A tryptophan on one helix is the landmark of this site on an Actinomycetes phospholipase, where neighbouring strands and loops complete the surface facing a 63-residue helical minibinder. Every structure and outcome here is a computed prediction, and nothing is measured in a laboratory.

Target: MAADGRARPRTHTGASVVSLPETRALHLDPEHALGPATAFVRDSTEFAHLHGPFDGSLHLLLPEREAAEAVARGWGEFHPLVVEGRCPPTLIMVYGPRDGGELETVWELVRRSHAFASGQIL

Starting binder: MKKLYSFLEKFIEARIKEEEGNTEEAAKLYEEVDKSEEEVFKENSPAQILQALFDLLQDVLKQ

Predicted complex (target, then binder):
């Protein structure tokens, strides 16, 4: 239970808009998807999904500056669709963590992505 | 796999407690996290860690 007394922006799982049907994705309920269009995959409320059980990477969207910084610091790569010019440069693929310090960073990126999608940061 | 989920649940709770300003509770949870961290990362690949984290995110972010 959250300690802040307000419900967090609601999410739900669903199929990824841009990946295989079995790929699980996090979507915000429409009333909570208050971030800009660049926080979501295409015309959906999808803001994160997990790619593959074997080569797993966490796909998420961040503000352009934060996405670029994460990539520059080595936490992930821009999605191929971004490289091809088909998606805004907010979509990155985050590498899996190898230790507790890396896990902390991955968690923070997830929290920032959720905040971006929910309209809490720009 | 149960050890991985238990580890991640404590990790997530510790991060949330720290965010709330409950530093003593966070420290207790980090202490437990530290005890099992080496084994968890030795026994589980980065992909397995992400998968388990993602499973838990549904519950954490939903509530």
């Amino acid at each position: 239970m959250a300690a802040d007394g307000r419900a967090r922006p609601r999410t739900h799982t669903g199929a990824s808009v841009v990946s295989l049907p079995e790929t699980r994705a996090l979507h915000l309920d429409p009333e909570h998807a208050l971030g800009p269009a660049t926080a979501f995959v295409r015309d959906s409320t999808e803001f994160a999904h997990l790619h593959g059980p074997f080569d797993g990477s966490l796909h998420l969207l961040l503000p352009e500056r934060e996405a670029a910084e994460a990539v520059a610091r080595g936490w992930g790569e821009f999605h191929p669709l971004v490289v091809e010019g088909r998606c805004p440069p907010t979509l990155i693929m985050v590498y899996g963590p190898r230790d507790g310090g890396e896990l902390e960073t991955v968690w923070e990126l997830v929290r920032r992505s959720h905040a971006f999608a929910s309209g809490q940061i720009l | 796999m149960k050890k991985l989920y238990s580890f991640l649940e404590k990790f997530i709770e510790a991060r949330i407690k720290e965010e709330e300003g409950n530093t003593e509770e966070a420290a207790k949870l980090y202490e437990e996290v530290d005890k099992s961290e080496e084994e968890v990362f030795k026994e589980n690949s980065p992909a397995q860690i992400l998968q388990a984290l993602f499973d838990l995110l549904q519950d954490v972010l939903k509530q």

Each step mutates the template, meaning the best design so far.

## Step 1: K62N

Binder K62, at the end of helix 3, only grazes target R10 and T11. What does K62N do to binding?

Result: Predicted binding improves, and this becomes the template. N62 rests against target R10 and hydrogen-bonds to T11, including its backbone, while binder Q58 gains a bond to the target's T13 backbone. The shorter amide probably helps fasten the helix end to this strand.

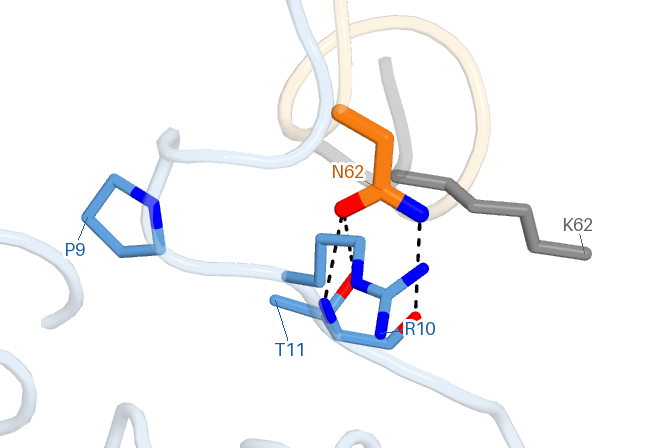
K62N beside target P9, R10 and T11, with the old side chain gray, the new one orange and target residues blue. Here and below, any dashes link polar atoms that lie close in one sampled model; the text follows the consensus of the predictions, so the two can differ.

## Step 2: F41I and L50I

Binder F41, in helix 2, covers target R98 to G100 and L103. Binder L50, in helix 3, meets target L50, S57, L58, G96 and P97. What would you expect from F41I with L50I?

Result: Expect weaker binding, so the template stays. I41 loses target G100 and L103, and I50 trades S57 and G96 for G56. Isoleucine's branching may fit less well, though either mutation could be responsible.

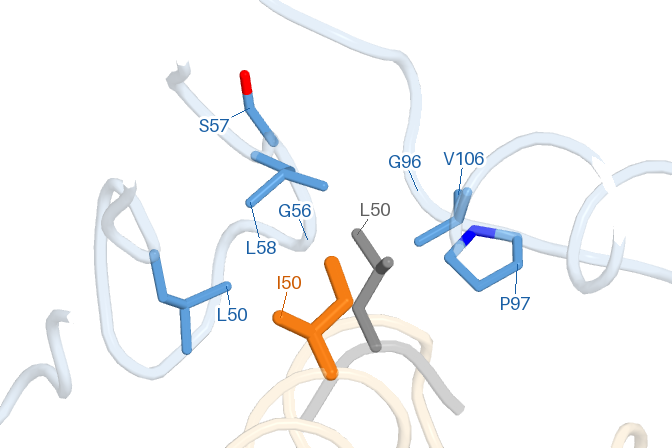
Binder L50I among target L50, G56, S57, L58, G96 and P97.

## Step 3: E37R and N62K

Binder E37, in helix 2, hydrogen-bonds to the target's G100 backbone, and N62 to target T11. True or false: E37R with N62K weakens binding?

Result: True, as modelled. Both new side chains merely brush those partners, and binder Q58 loses its bonds to target T13. Undoing step 1 could be explanation enough.

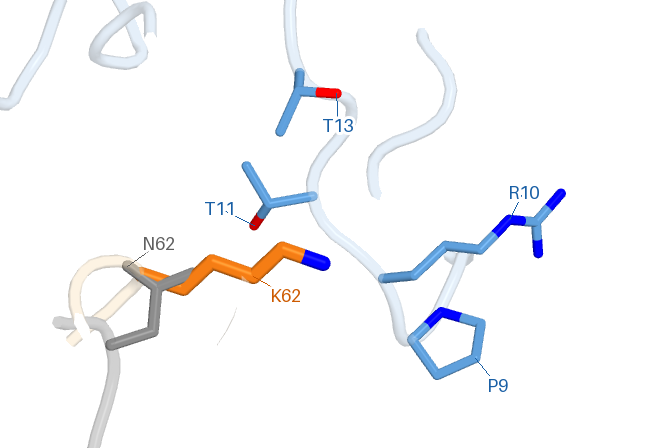
N62K near target P9, R10, T11 and T13.

## Step 4: E37I and N62K

Again binder E37 and N62 begin bonded to target G100 and T11. How does E37I with N62K affect binding?

Result: It impairs predicted binding. I37 lies against target G100, but K62 hardly reaches T11. The returning lysine, shared with step 3, is the likely cause.

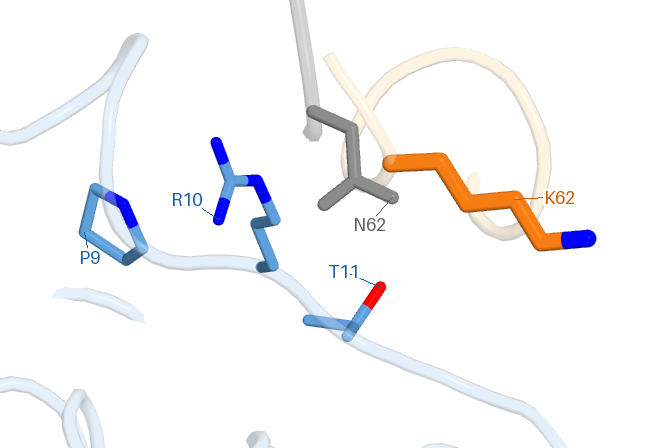
N62K alongside target P9, R10 and T11.

## Step 5: F54K and Q58S

In helix 3, binder F54 nestles among target R24, A25, L26, H49, L50 and L58, while Q58 touches target H12 and bonds to T13. What should follow from F54K with Q58S?

Result: Weaker binding is expected. K54 keeps only target L50, and S58 bonds to T11 instead. A charged chain probably suits this largely nonpolar patch poorly, but the two effects cannot be separated.

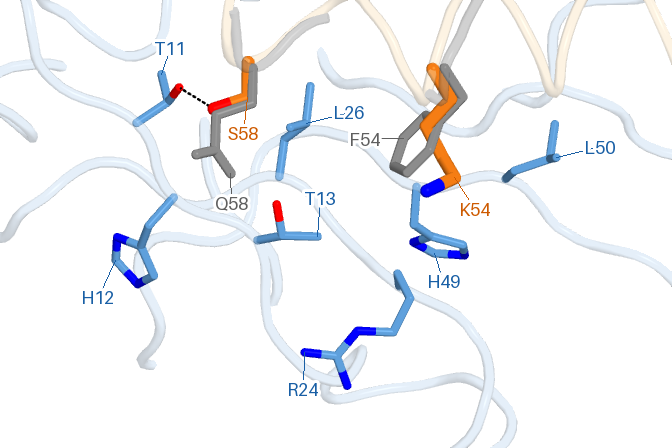
F54K and Q58S facing target T11, H12, T13, R24, L26, H49 and L50.

## Step 6: E37S

Binder E37 bonds to the backbone of target G100. True or false: E37S alone makes a weaker binder?

Result: False; predicted binding barely shifts, and the template stays. S37 loses the bond, which therefore seems dispensable. That points further toward N62K in steps 3 and 4.

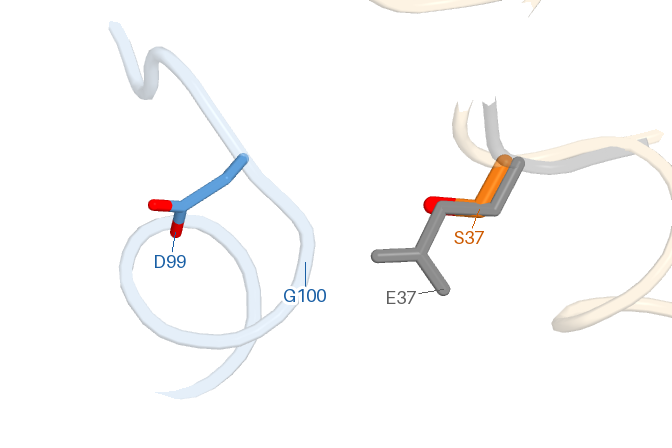
E37S next to target D99 and G100.

## Step 7: L53S

Binder L53, in helix 3, makes only glancing contact with target V106 and W107. What does L53S do?

Result: It greatly impairs predicted binding. S53 just skims target L103, and binder L8, L57 and Q58 lose contact with target L103, L26 and H12, respectively. Nonpolar bulk here may support the packing of the binder's helices, even with little direct contact.

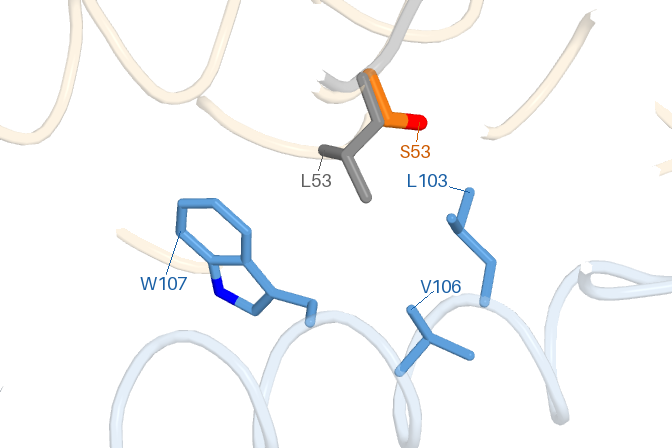
L53S near target L103, V106 and W107.

## Step 8: I12V and F54I

Binder I12, in helix 1, leans on target W107, and F54 fills the patch around target L26 and L58. What would you expect from I12V with F54I?

Result: Expect weaker binding. V12 still meets W107, whereas I54 retains only L26 and L58. Losing the broad ring is the likelier cause, though it is not isolated.

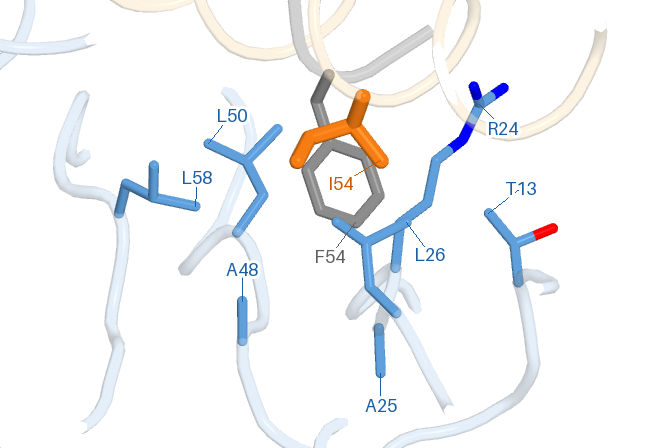
F54I opposite target R24, A25, L26, L50 and L58.

## Step 9: F7L and F54I

Binder F7, in helix 1, sits on target L103, while F54 spans the target's strands. True or false: F7L with F54I weakens binding?

Result: True, by prediction. L7 scarcely reaches L103, and I54 again holds only target L26 and L58. Being nonpolar may not suffice at position 54, although F7L could contribute.

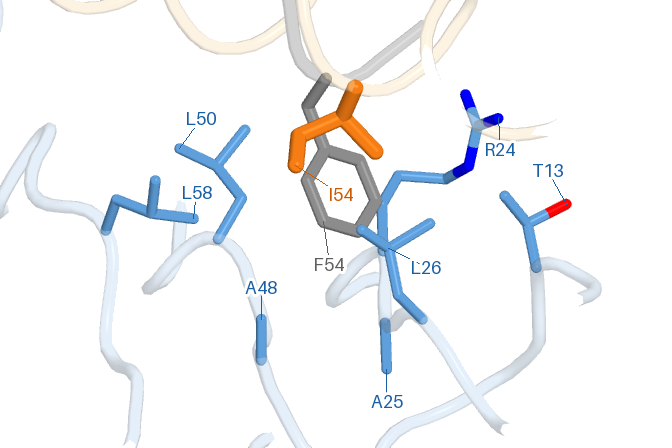
F54I with target T13, R24, L26, L50 and L58.

## Step 10: F41S and F54V

Binder F41 lies over target R98 to G100 and L103, and F54 over the patch around target L26. How do F41S and F54V together affect binding?

Result: Predicted binding falls sharply. S41 bonds to the target's R98 backbone but gives up the ring's packing, V54 makes only faint contact, and binder E37 approaches the like-charged target D99. One hydrogen bond apparently cannot repay the loss of both rings.

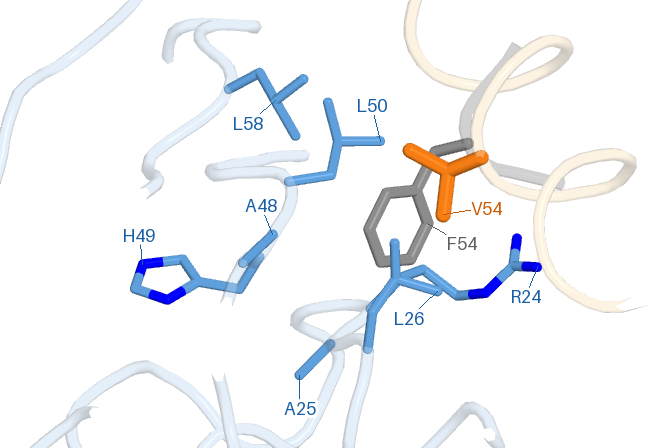
F54V amid target R24, A25, L26, H49, L50 and L58.

## Step 11: A47Y

Binder A47, early in helix 3, lightly brushes target G56. What would you expect from A47Y?

Result: Expect roughly unchanged binding; the mutation is not kept. Y47 reaches target L50, G52, P53 and G56, while binder N62 loses a bond to target T11. These changes may cancel, or the added contact may be worth little.

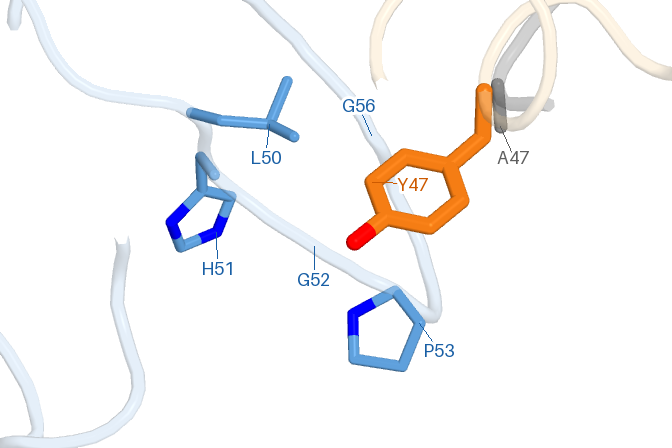
A47Y beside target L50, G52, P53 and G56.

## Step 12: F11M and N62Y

Binder F11, in helix 1, contacts target L103, E104 and W107, and N62 holds target R10 and T11. True or false: F11M with N62Y weakens binding?

Result: True, as computed. M11 keeps the same partners, but Y62 loses the T11 bonds, and binder Q58 loses its bond to the target's T13 backbone. Tyrosine may be too bulky here, though methionine could also carry a cost.

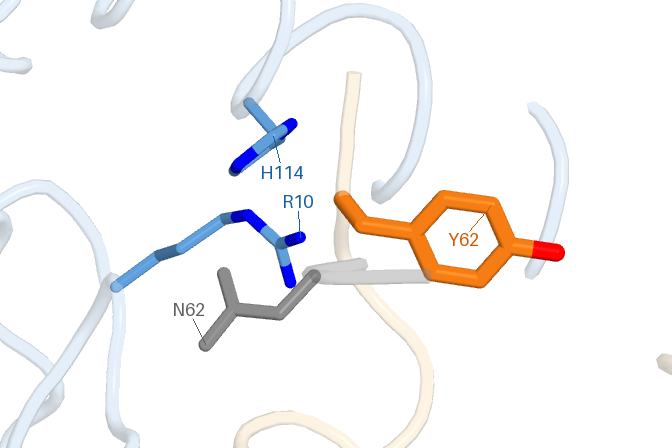
N62Y near target R10 and H114, with the old binder laid onto the new pose.

## Step 13: Q51E and Q58E

In helix 3, binder Q51 touches target L50, while Q58 engages target H12 and T13. What does Q51E with Q58E do?

Result: It improves predicted binding, and both mutations join the template. The glutamates keep those contacts, binder L61 gains target T11, and N62 swaps one T11 bond for the R10 backbone. Negative charge may suit a surface bearing R10 and R24, but neither glutamate forms a salt bridge, and the contacts leave the cause open.

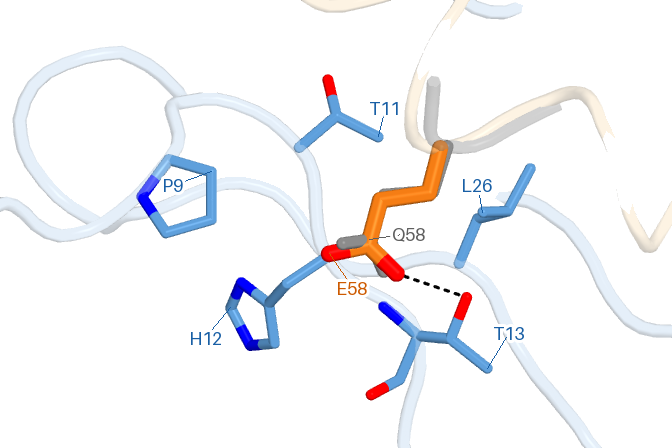
Q58E by target T11, H12, T13 and L26.

## Step 14: E37K and A47S

Binder E37 bonds to target G100, and A47 grazes target P53, F54 and G56. What should follow from E37K with A47S?

Result: Binding is expected to stay about the same, so the template stands. K37 loses its bond, while S47 gains one to the G56 backbone. Both positions again look tolerant.

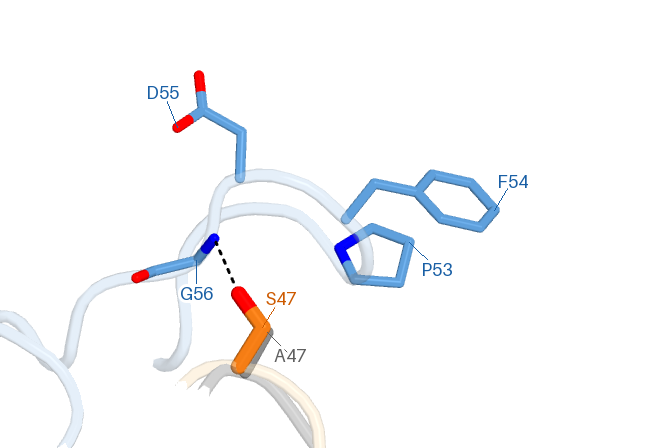
A47S beside target P53, F54, D55 and G56.

## Step 15: L53F and V60A

Binder L53 skims target V106 and W107, and V60, further along helix 3, rests on W107. True or false: L53F with V60A weakens binding?

Result: False; predicted binding strengthens, and this becomes the template. F53 presses against target L103, V106 and W107, and A60 retains W107. Binder I16 also gains W107, and L61 gains target F47 and V110. The ring plausibly fills spare room, consistent with step 7, but V60A may share the credit.

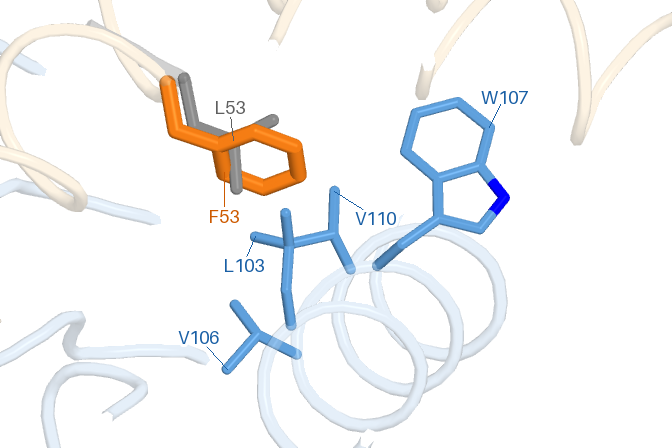
L53F facing target L103, V106, W107 and V110.

## Step 16: E19W and N62E

Binder E19, in helix 1, forms a salt bridge with target R111, and N62 bonds to the target backbone at R10 and T11. How does E19W with N62E affect binding?

Result: It impairs predicted binding. W19 lies against R111 without the charge pairing. E62 keeps the backbone bonds and adds a salt bridge to R10, but binder E58 loses a bond to target T13, and I16 leaves target W107. The losses seem to outweigh the new bridge, with neither mutation isolated.

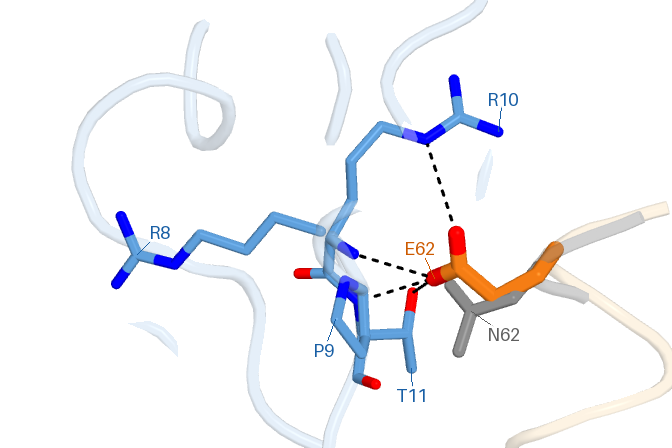
N62E alongside target R8, P9, R10 and T11.

## Step 17: P46L and I49V

At the start of helix 3, binder P46 meets target G96 and P97, and I49 also touches P97. What would you expect from P46L with I49V?

Result: Expect weaker binding. L46 trades target P97 for R98, V49 hardly reaches P97, and binder F7 and F41 both lose target L103. A looser fit at this loop probably outweighs a new salt bridge from binder E51 to target R24.

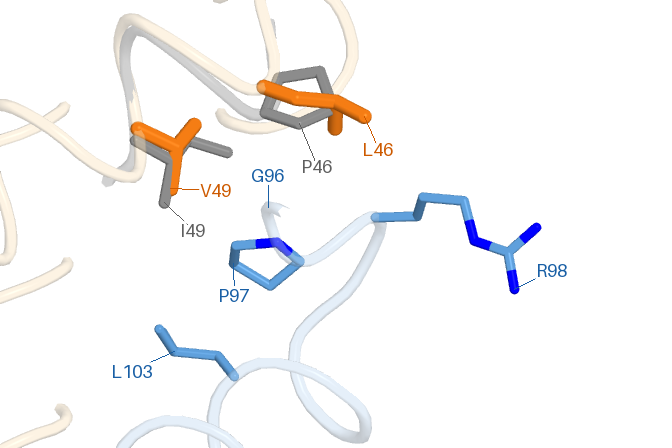
P46L and I49V near target G96, P97, R98 and L103.

## What the target wants

The best design comes from step 15 and carries Q51E, L53F, Q58E, V60A and K62N. Its interface is confidently modelled, and its predicted binding is far better than the starting binder's.

Final binder: MKKLYSFLEKFIEARIKEEEGNTEEAAKLYEEVDKSEEEVFKENSPAQILEAFFDLLEDALNQ

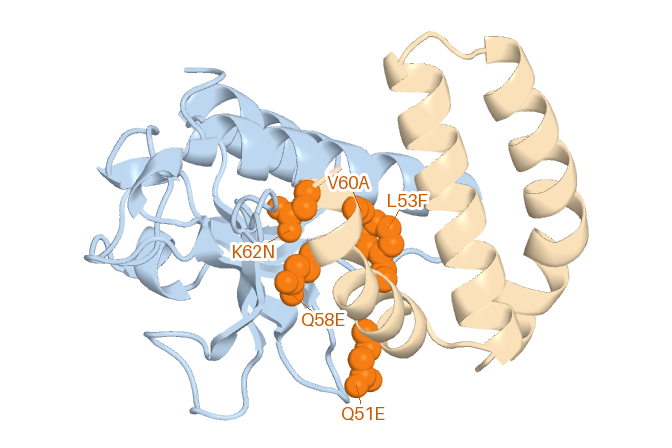
The whole final complex, with the target pale blue, the binder pale orange and side chains that differ from the start as orange spheres.

The predictions favor a nonpolar centre with broad rings: binder F54 on the patch around target L26 and L58, F53 against target L103, V106 and W107, and F41 over the loop from target P97. Binder P46, I49 and L50 fit beside that loop, while F11, I12, I16, L57 and A60 surround target W107.

At the edges, they favor polar partners: binder N62 bonded to the target backbone at R10 and T11, E58 at target T13 (introduced together with E51), and E19 opposite target R111. Binder positions 37 and 47 appear to accept varied side chains.

They disfavor serine at binder position 53 and lysine at 62. On the less certain evidence of paired mutations, they also disfavor giving up the rings at 41 or 54, placing tyrosine at 62, and reshaping 46 and 49 together.